# Side-chain replacements in a minibinder against a DUF2958 domain-containing protein

The starting design was a 63-residue minibinder that laid three strands and a helix against its target, a bacterial DUF2958 domain-containing protein.

Target sequence: MKLMTKELEKRFAEVGDQSQSSNPLIIAKFFAPSHSATWYATELDVENSICFGYVTGLAFDEWGTFSITELESLQLPFGLHVERDRFFKEIRFKELIKEQDIDLEHY

Starting design: RPPARRVVEPLPRDDGDGRRRVRVITKLQDANGDWVPVSRNIRDLASFLEVVEENEELLRYLQ

Co-folded model of the target and the binder:
């Protein structure tokens, strides 16, 4: 599945470099339907198709980079693949973390 | 559930304070049994080892 769109590329470019922000804007969300892994992207290197962002669901949550091309290549069981959350609304990182903390308290 | 794996690669020593850094590559196993990288980060080696020691689940991920 194609994870990046021209609209997203434009939005990443409008927001630009967020490396100096302690509370960057999360612009896109990708997820693995058969796994708990989720990729929250804050920046895009469009020439190399590499995002910087926050990755959750892989034993611990951490900032890092991930290749859109590599994610698109991942073949999950039953013909599933990594998907872009088309209903995702941009959210600041600290706001996202507050929502996840509230969800954990209910479980 | 598809297992996850982390591979730790040493990086060249930084001339600044001499601290060793590592690249941690996280991989998921796909339906064909191949390990596909899904994230990368650079961490200070000492700080990374502290996280590993405190997180028993992460120890299972390291080969």
């Amino acid at each position: 599945m194609k994870l990046m769109t021209k609209e997203l590329e434009k939005r990443f470019a409008e927001v630009g470099d967020q490396s100096q922000s302690s509370n960057p804007l999360i612009i896109a969300k990708f997820f693995a339907p058969s796994h708990s892994a989720t990729w929250y992207a804050t920046e895009l290197d469009v020439e190399n198709s590499i995002c910087f962002g926050y990755v959750t669901g892989l034993a611990f949550d951490e900032w890092g980079t991930f290749s859109i091309t590599e994610l698109e290549s991942l073949q999950l069981p039953f013909g599933l693949h990594v998907e872009r959350d088309r209903f995702f609304k941009e959210i600041r990182f600290k706001e996202l973390i507050k929502e996840q903390d509230i969800d954990l308290e209910h479980y | 559930r598809p297992p996850a794996r982390r591979v730790v690669e040493p990086l060249p020593r930084d001339d600044g304070d001499g601290r060793r850094r590592v690249r941690v590559i996280t991989k998921l196993q796909d339906a064909n049994g191949d390990w596909v990288p899904v994230s990368r980060n650079i961490r200070d080696l000492a700080s990374f080892l502290e996280v590993v020691e405190e997180n028993e689940e992460l120890l299972r991920y390291l080969q």

All structures and changes in binding described here were predicted, not measured.

The binder's third strand made backbone hydrogen bonds from Val38 to target Trp39 and from Arg40 to target Thr65. Arg40 also formed a salt bridge with target Glu70, while binder Arg6, Asn41 and Arg43 gathered around target Glu62. Binder Leu28 rested against target Leu58 and Leu74, and the second helix set the binder's own Leu58 on target Phe60 and its Tyr61 on target Ala59.

Each candidate carried several binder replacements and was compared with the incumbent, the best design so far.

## Arg1 to Met, Ser39 to Val, Arg40 to Glu, Asn41 to Arg

This candidate ranked worse than the starting design. Val39 added packing on target Glu62 and Gly64, but Glu40 gave up the salt bridge to target Glu70, and binder positions 41 and 43 lost their polar links to target Glu62. Those losses may have outweighed the packing.

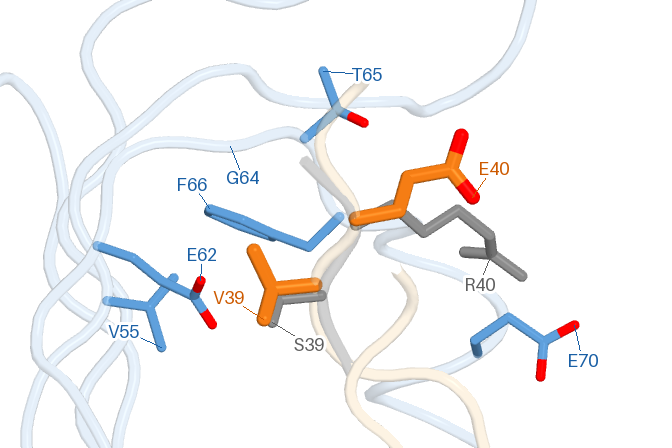
Ser39 to Val and Arg40 to Glu near target Val55, Gly64 and Glu70, with old side chains gray, new ones orange and target residues blue. Only one of the repeated predictions is pictured each time, with dashes for its possible hydrogen bonds; the discussion ignores those that don't recur across predictions.

## Pro2 to Thr, Ala4 to Leu, Ser39 to Val

These replacements were predicted to boost binding and were carried forward. In the first strand, Leu4 reached target Leu58, where alanine had made no steady contact. Val39 kept serine's contact with target Val55 and added target Gly64. Extra nonpolar packing plausibly helped, though neither change was tested alone.

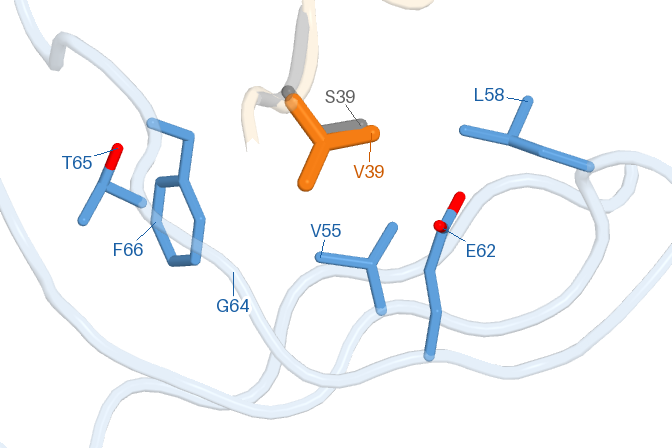
Ser39 to Val beside target Val55, Glu62 and Gly64.

## Ala31 to Val, Arg40 to Glu

The pair ranked level with the incumbent and was not kept. In a binder loop, Val31 preserved the backbone hydrogen bond to target Gln75 and added packing on target Gln75, Leu76 and Pro77. Glu40 again forfeited the salt bridge, so a gain and a loss may have cancelled.

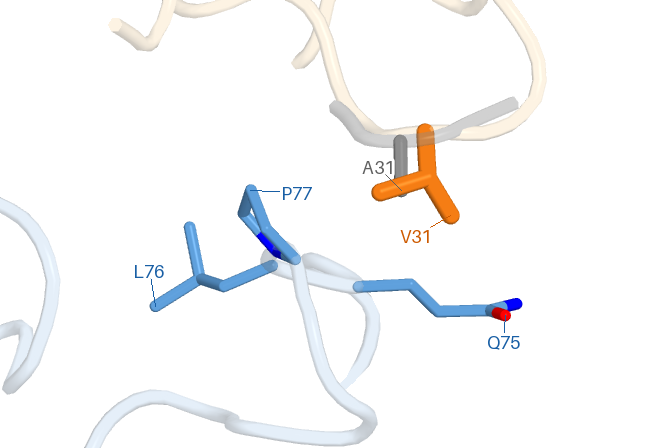
Ala31 to Val beside target Gln75, Leu76 and Pro77.

## Arg6 to Leu, Ala31 to Val

This candidate ranked better and became the incumbent. Val31 made the same added contacts, this time with Arg40 intact. Leu6 gave up arginine's salt bridge to target Glu62 and hydrogen bond to the target Leu58 backbone, lying instead against target Ala59 and Phe60. Both target loops offer nonpolar side chains, which probably suited valine and leucine.

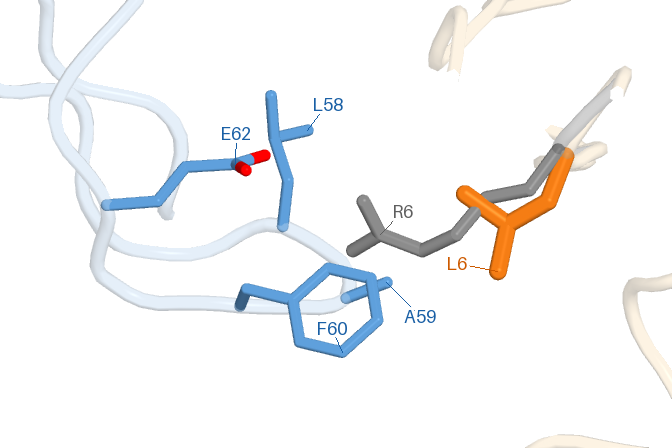
Arg6 to Leu near target Leu58, Ala59, Phe60 and Glu62.

## Asp30 to Phe, Val31 to Ser, Val38 to Leu, Arg43 to Ile

Together these were predicted to diminish binding sharply. Ser31 retained neither valine's packing nor its backbone hydrogen bond, and Ile43 could not form a salt bridge with target Glu62. Phe30 and Leu38 both reached target Leu74, but binder Leu28 lost its hold on target Leu58 and Leu74, perhaps crowded out by the larger neighbours.

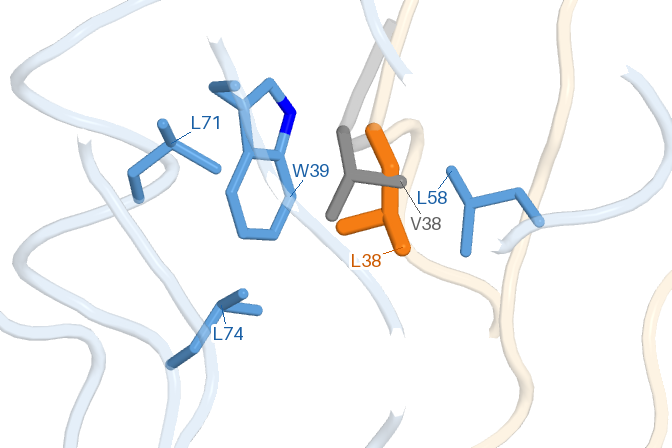
Val38 to Leu among target Trp39, Leu58, Leu71 and Leu74.

## Leu4 to Phe, Leu28 to Met, Arg40 to Gly

The combination was expected to hurt. Phe4 additionally touched target Ala59, and Met28 reached target His35 and Trp39. Gly40 kept the backbone pairing with target Thr65 but lost the salt bridge. That loss, along with glycine's flexibility in a strand, may have been the cost.

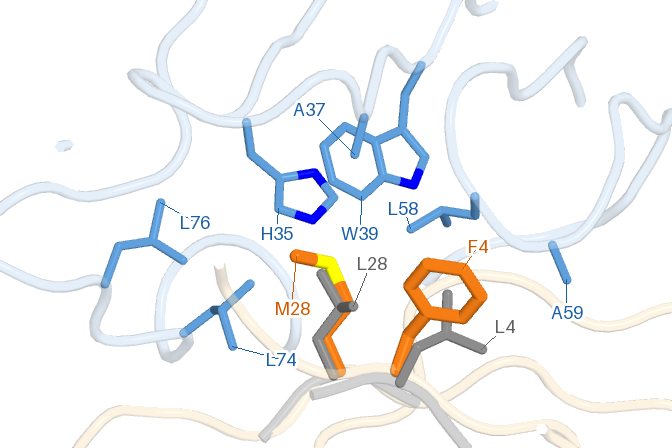
Leu28 to Met and Leu4 to Phe near target His35, Trp39, Leu58 and Ala59.

## Leu6 to Asn, Val38 to Ile, Asn41 to His, Leu58 to Val

This candidate ranked far worse. Polar Asn6 only grazed target Phe60, and His41 lost asparagine's hydrogen bonds to target Glu62 and Trp63. Ile38 and Val58 kept their predecessors' contacts, suggesting that the trouble lay at positions 6 and 41, although binder Leu28 also slipped off target Leu58 as Ile38 reached it.

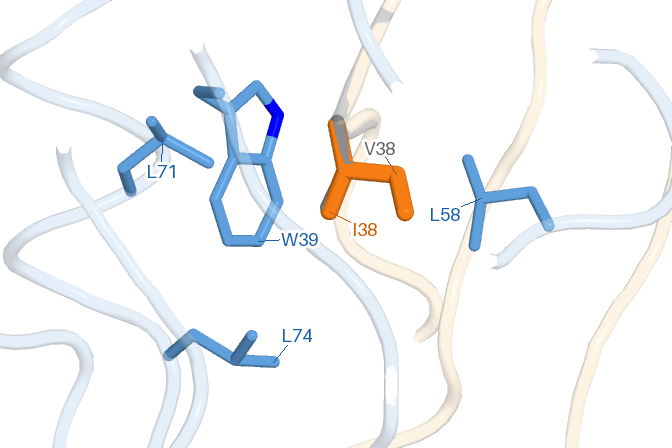
Val38 to Ile among target Trp39, Leu58, Leu71 and Leu74.

## Arg1 to Met, Thr2 to Pro, Asn41 to Glu, Val51 to Met

Predicted to boost binding, this set became the incumbent. Three positions that had made little contact became engaged: Met1 with target Ser36 and Leu58, the restored Pro2 with target His35, and Met51, in the first helix, with target Phe60. Glu41 lay against target Glu62 and Trp63 but brought like charges together, and binder Arg43 lost its salt bridge. The gain may therefore have come despite Glu41.

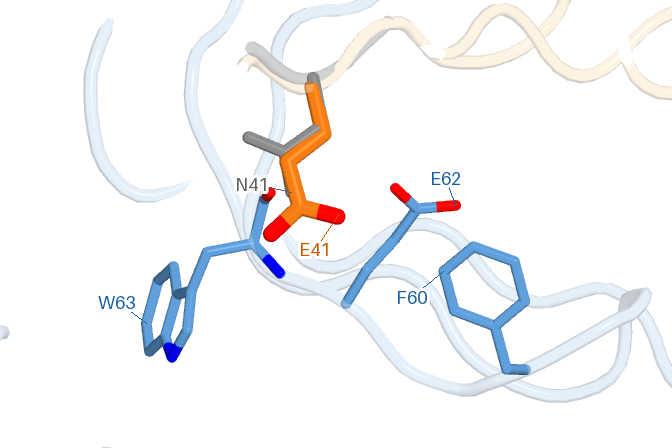
Asn41 to Glu beside target Phe60, Glu62 and Trp63.

## Pro2 to His, Val38 to Met, Arg43 to Ala, Met51 to Phe

Predicted binding was essentially unchanged, and the incumbent stayed. His2 added target Leu76 and Pro77, Met38 added target Leu58 and Leu74, and Phe51 remained on target Phe60. Binder Leu28 and Glu41 lost packing, possibly offsetting the gains. Arg43 had little contact left to lose.

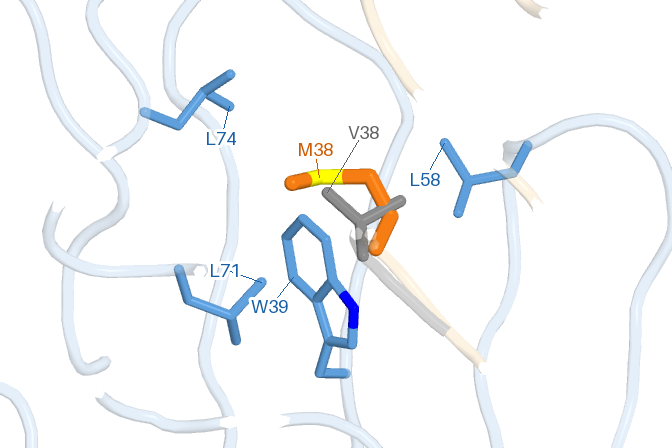
Val38 to Met among target Trp39, Leu58, Leu71 and Leu74.

## Pro2 to Ala, Val31 to Ala, Met51 to Ala, Leu58 to Lys

These replacements were expected to hurt badly. Ala2 scarcely reached target His35, and Ala31 kept only the backbone hydrogen bond. Ala51 still touched target Phe60, but charged Lys58 gave up leucine's packing on target Ala59 and Phe60. Thinning several nonpolar contacts at once was the likely cause.

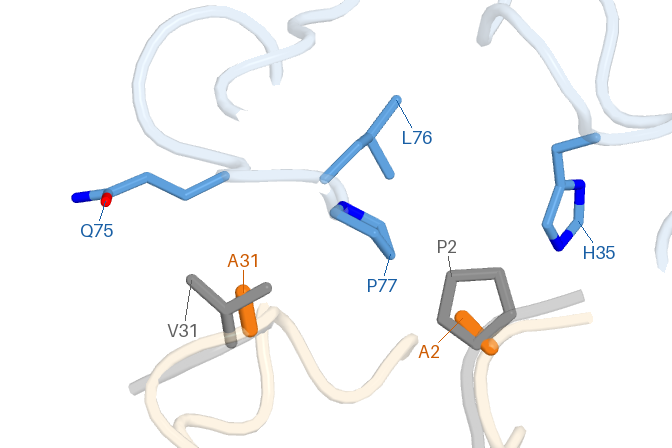
Val31 to Ala and Pro2 to Ala near target His35, Gln75, Leu76 and Pro77.

## Asn32 to Leu, Pro37 to Glu, Val39 to Leu, Arg43 to Tyr

The candidate ranked worse. Leu32, Leu39 and Tyr43 each gained contacts, but Glu37 lost proline's packing on target Glu70 and put a negative charge near it. The salt bridge from binder Arg40 disappeared, as did the contact of binder Leu6 with target Phe60, and these losses may have mattered more.

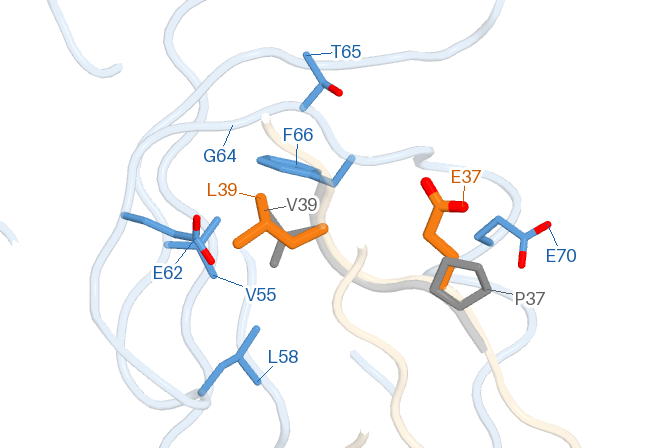
Val39 to Leu and Pro37 to Glu near target Val55, Leu58 and Glu70.

## Leu28 to Ala, Val38 to Gln, Arg40 to Glu, Tyr61 to Arg

This set was predicted to diminish binding greatly. The binder could not be placed reliably on the target, so there were no new contacts to interpret. Shrinking or making more polar three packing side chains, while reversing the charge at position 40, plausibly undermined the interface.

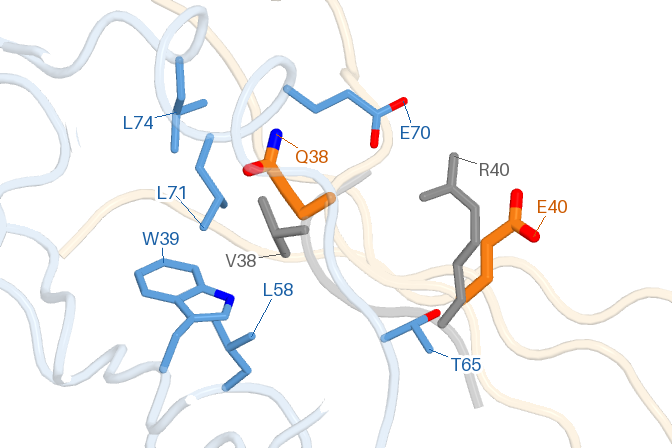
Val38 to Gln and Arg40 to Glu, overlaid on the incumbent's pose near target Trp39, Thr65 and Glu70.

## Pro2 to Lys, Val38 to Pro, Arg40 to Tyr, Leu58 to Arg

This candidate ranked far worse, and its bound arrangement was too uncertain to read. Proline lacks a backbone amide hydrogen and fits strands poorly, so Pro38 may have disrupted the third strand. Binder Arg58 also introduced a charge where leucine had covered a nonpolar patch.

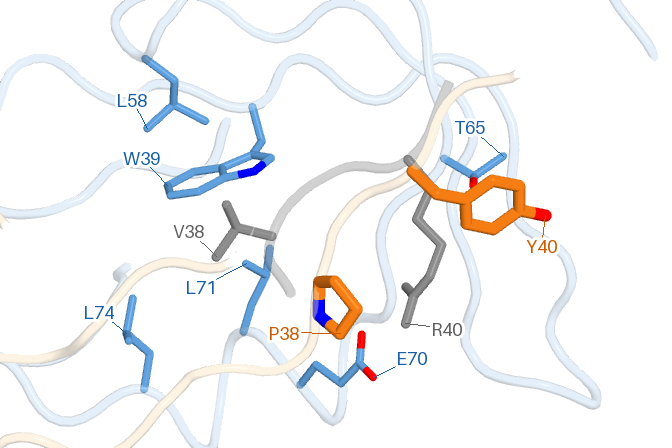
Val38 to Pro and Arg40 to Tyr, overlaid on the incumbent's pose near target Trp39, Thr65 and Glu70.

## Val31 to Thr, Val38 to Ala, Glu41 to Leu, Tyr61 to Met

These changes were expected to hurt. Thr31 and Met61 preserved most earlier contacts, and Leu41 removed the like-charge pairing. However, Ala38 no longer reached target Leu71, and binder Leu6 came away from target Ala59 and Phe60, which probably cost more than was gained.

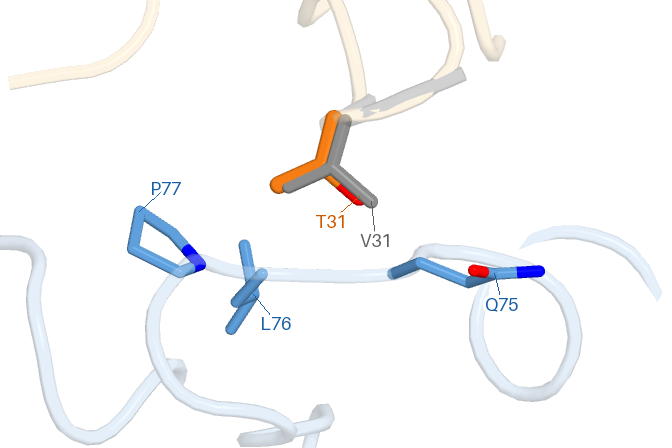
Val31 to Thr beside target Gln75, Leu76 and Pro77.

## Val36 to Ile, Glu41 to Ser, Met51 to Val

The ranking hardly moved, leaving the incumbent in place. Ile36 matched valine's contacts. Ser41 hydrogen-bonded to target Glu62 and the target Trp63 backbone, and binder Arg43 regained its salt bridge. Meanwhile Val51 only brushed target Phe60, and the second helix left target Ala59. Polar gains apparently balanced nonpolar losses.

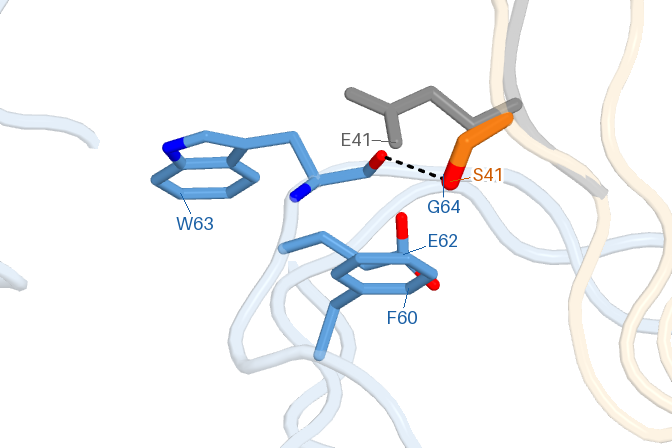
Glu41 to Ser beside target Phe60, Glu62 and Trp63.

## Pro37 to Lys, Val39 to Ile, Arg40 to Lys, Glu41 to Gln

The candidate ranked worse. The salt bridge to target Glu70 moved from binder position 40 to Lys37, Ile39 matched valine's contacts, and Gln41 shed the like charge but lost touch with target Trp63. These contacts did not clearly explain the result.

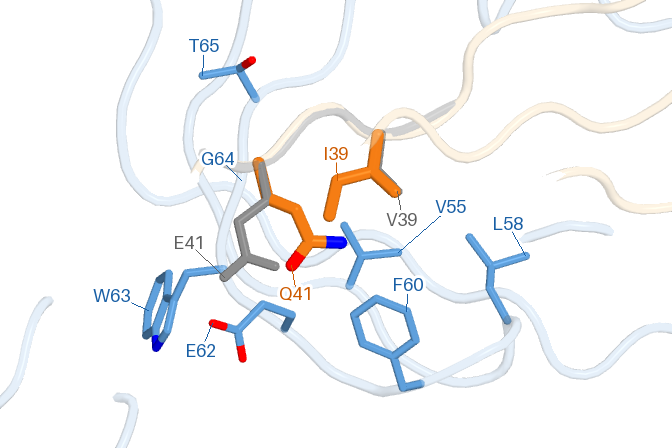
Val39 to Ile and Glu41 to Gln near target Val55, Glu62, Trp63 and Gly64.

## The final design

The best design was the one made by Arg1 to Met, Thr2 to Pro, Asn41 to Glu and Val51 to Met, which also inherited Leu4, Leu6, Val31 and Val39. It ranked far better than the start, with a confidently predicted interface.

Final sequence: MPPLRLVVEPLPRDDGDGRRRVRVITKLQDVNGDWVPVVREIRDLASFLEMVEENEELLRYLQ

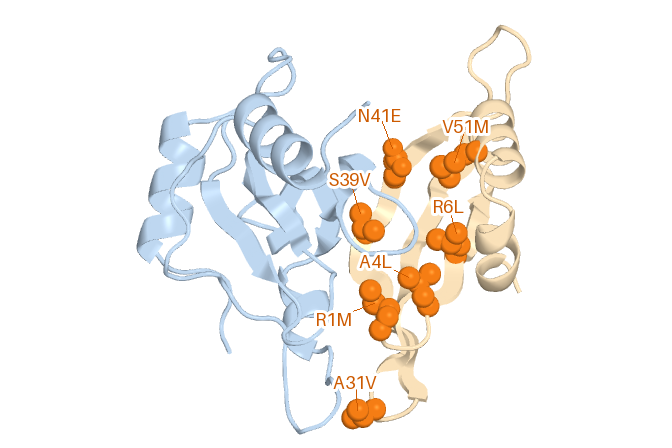
The final complex, with the target pale blue, the binder pale orange and side chains that differ from the start as orange spheres.

## What this target wants from a binder

Because replacements always came in groups, preferences at single positions remain inferences. The predictions favored a third strand anchored by backbone hydrogen bonds to target Trp39 and Thr65, with binder Arg40 paired to target Glu70. Valine suited binder positions 38 and 39, although methionine at 38 was tolerated in one combination.

Around that strand, they favored nonpolar coverage: binder Met1, Leu4, Leu6, Met51, Leu58 and Tyr61 on the target loop from Leu58 to Phe60, binder Leu28 across target Leu58 and Leu74, and binder Val31 against target Gln75 to Pro77. Salt bridges to target Glu62 appeared dispensable.

The predictions disfavored sets that put charge at binder position 58, asparagine at 6, serine or alanine at 31, or alanine, glutamine or proline at 38. No candidate that replaced Arg40 ranked better, and bulkier side chains brought no predicted benefit when established contacts of binder Leu28 or Arg40 were lost.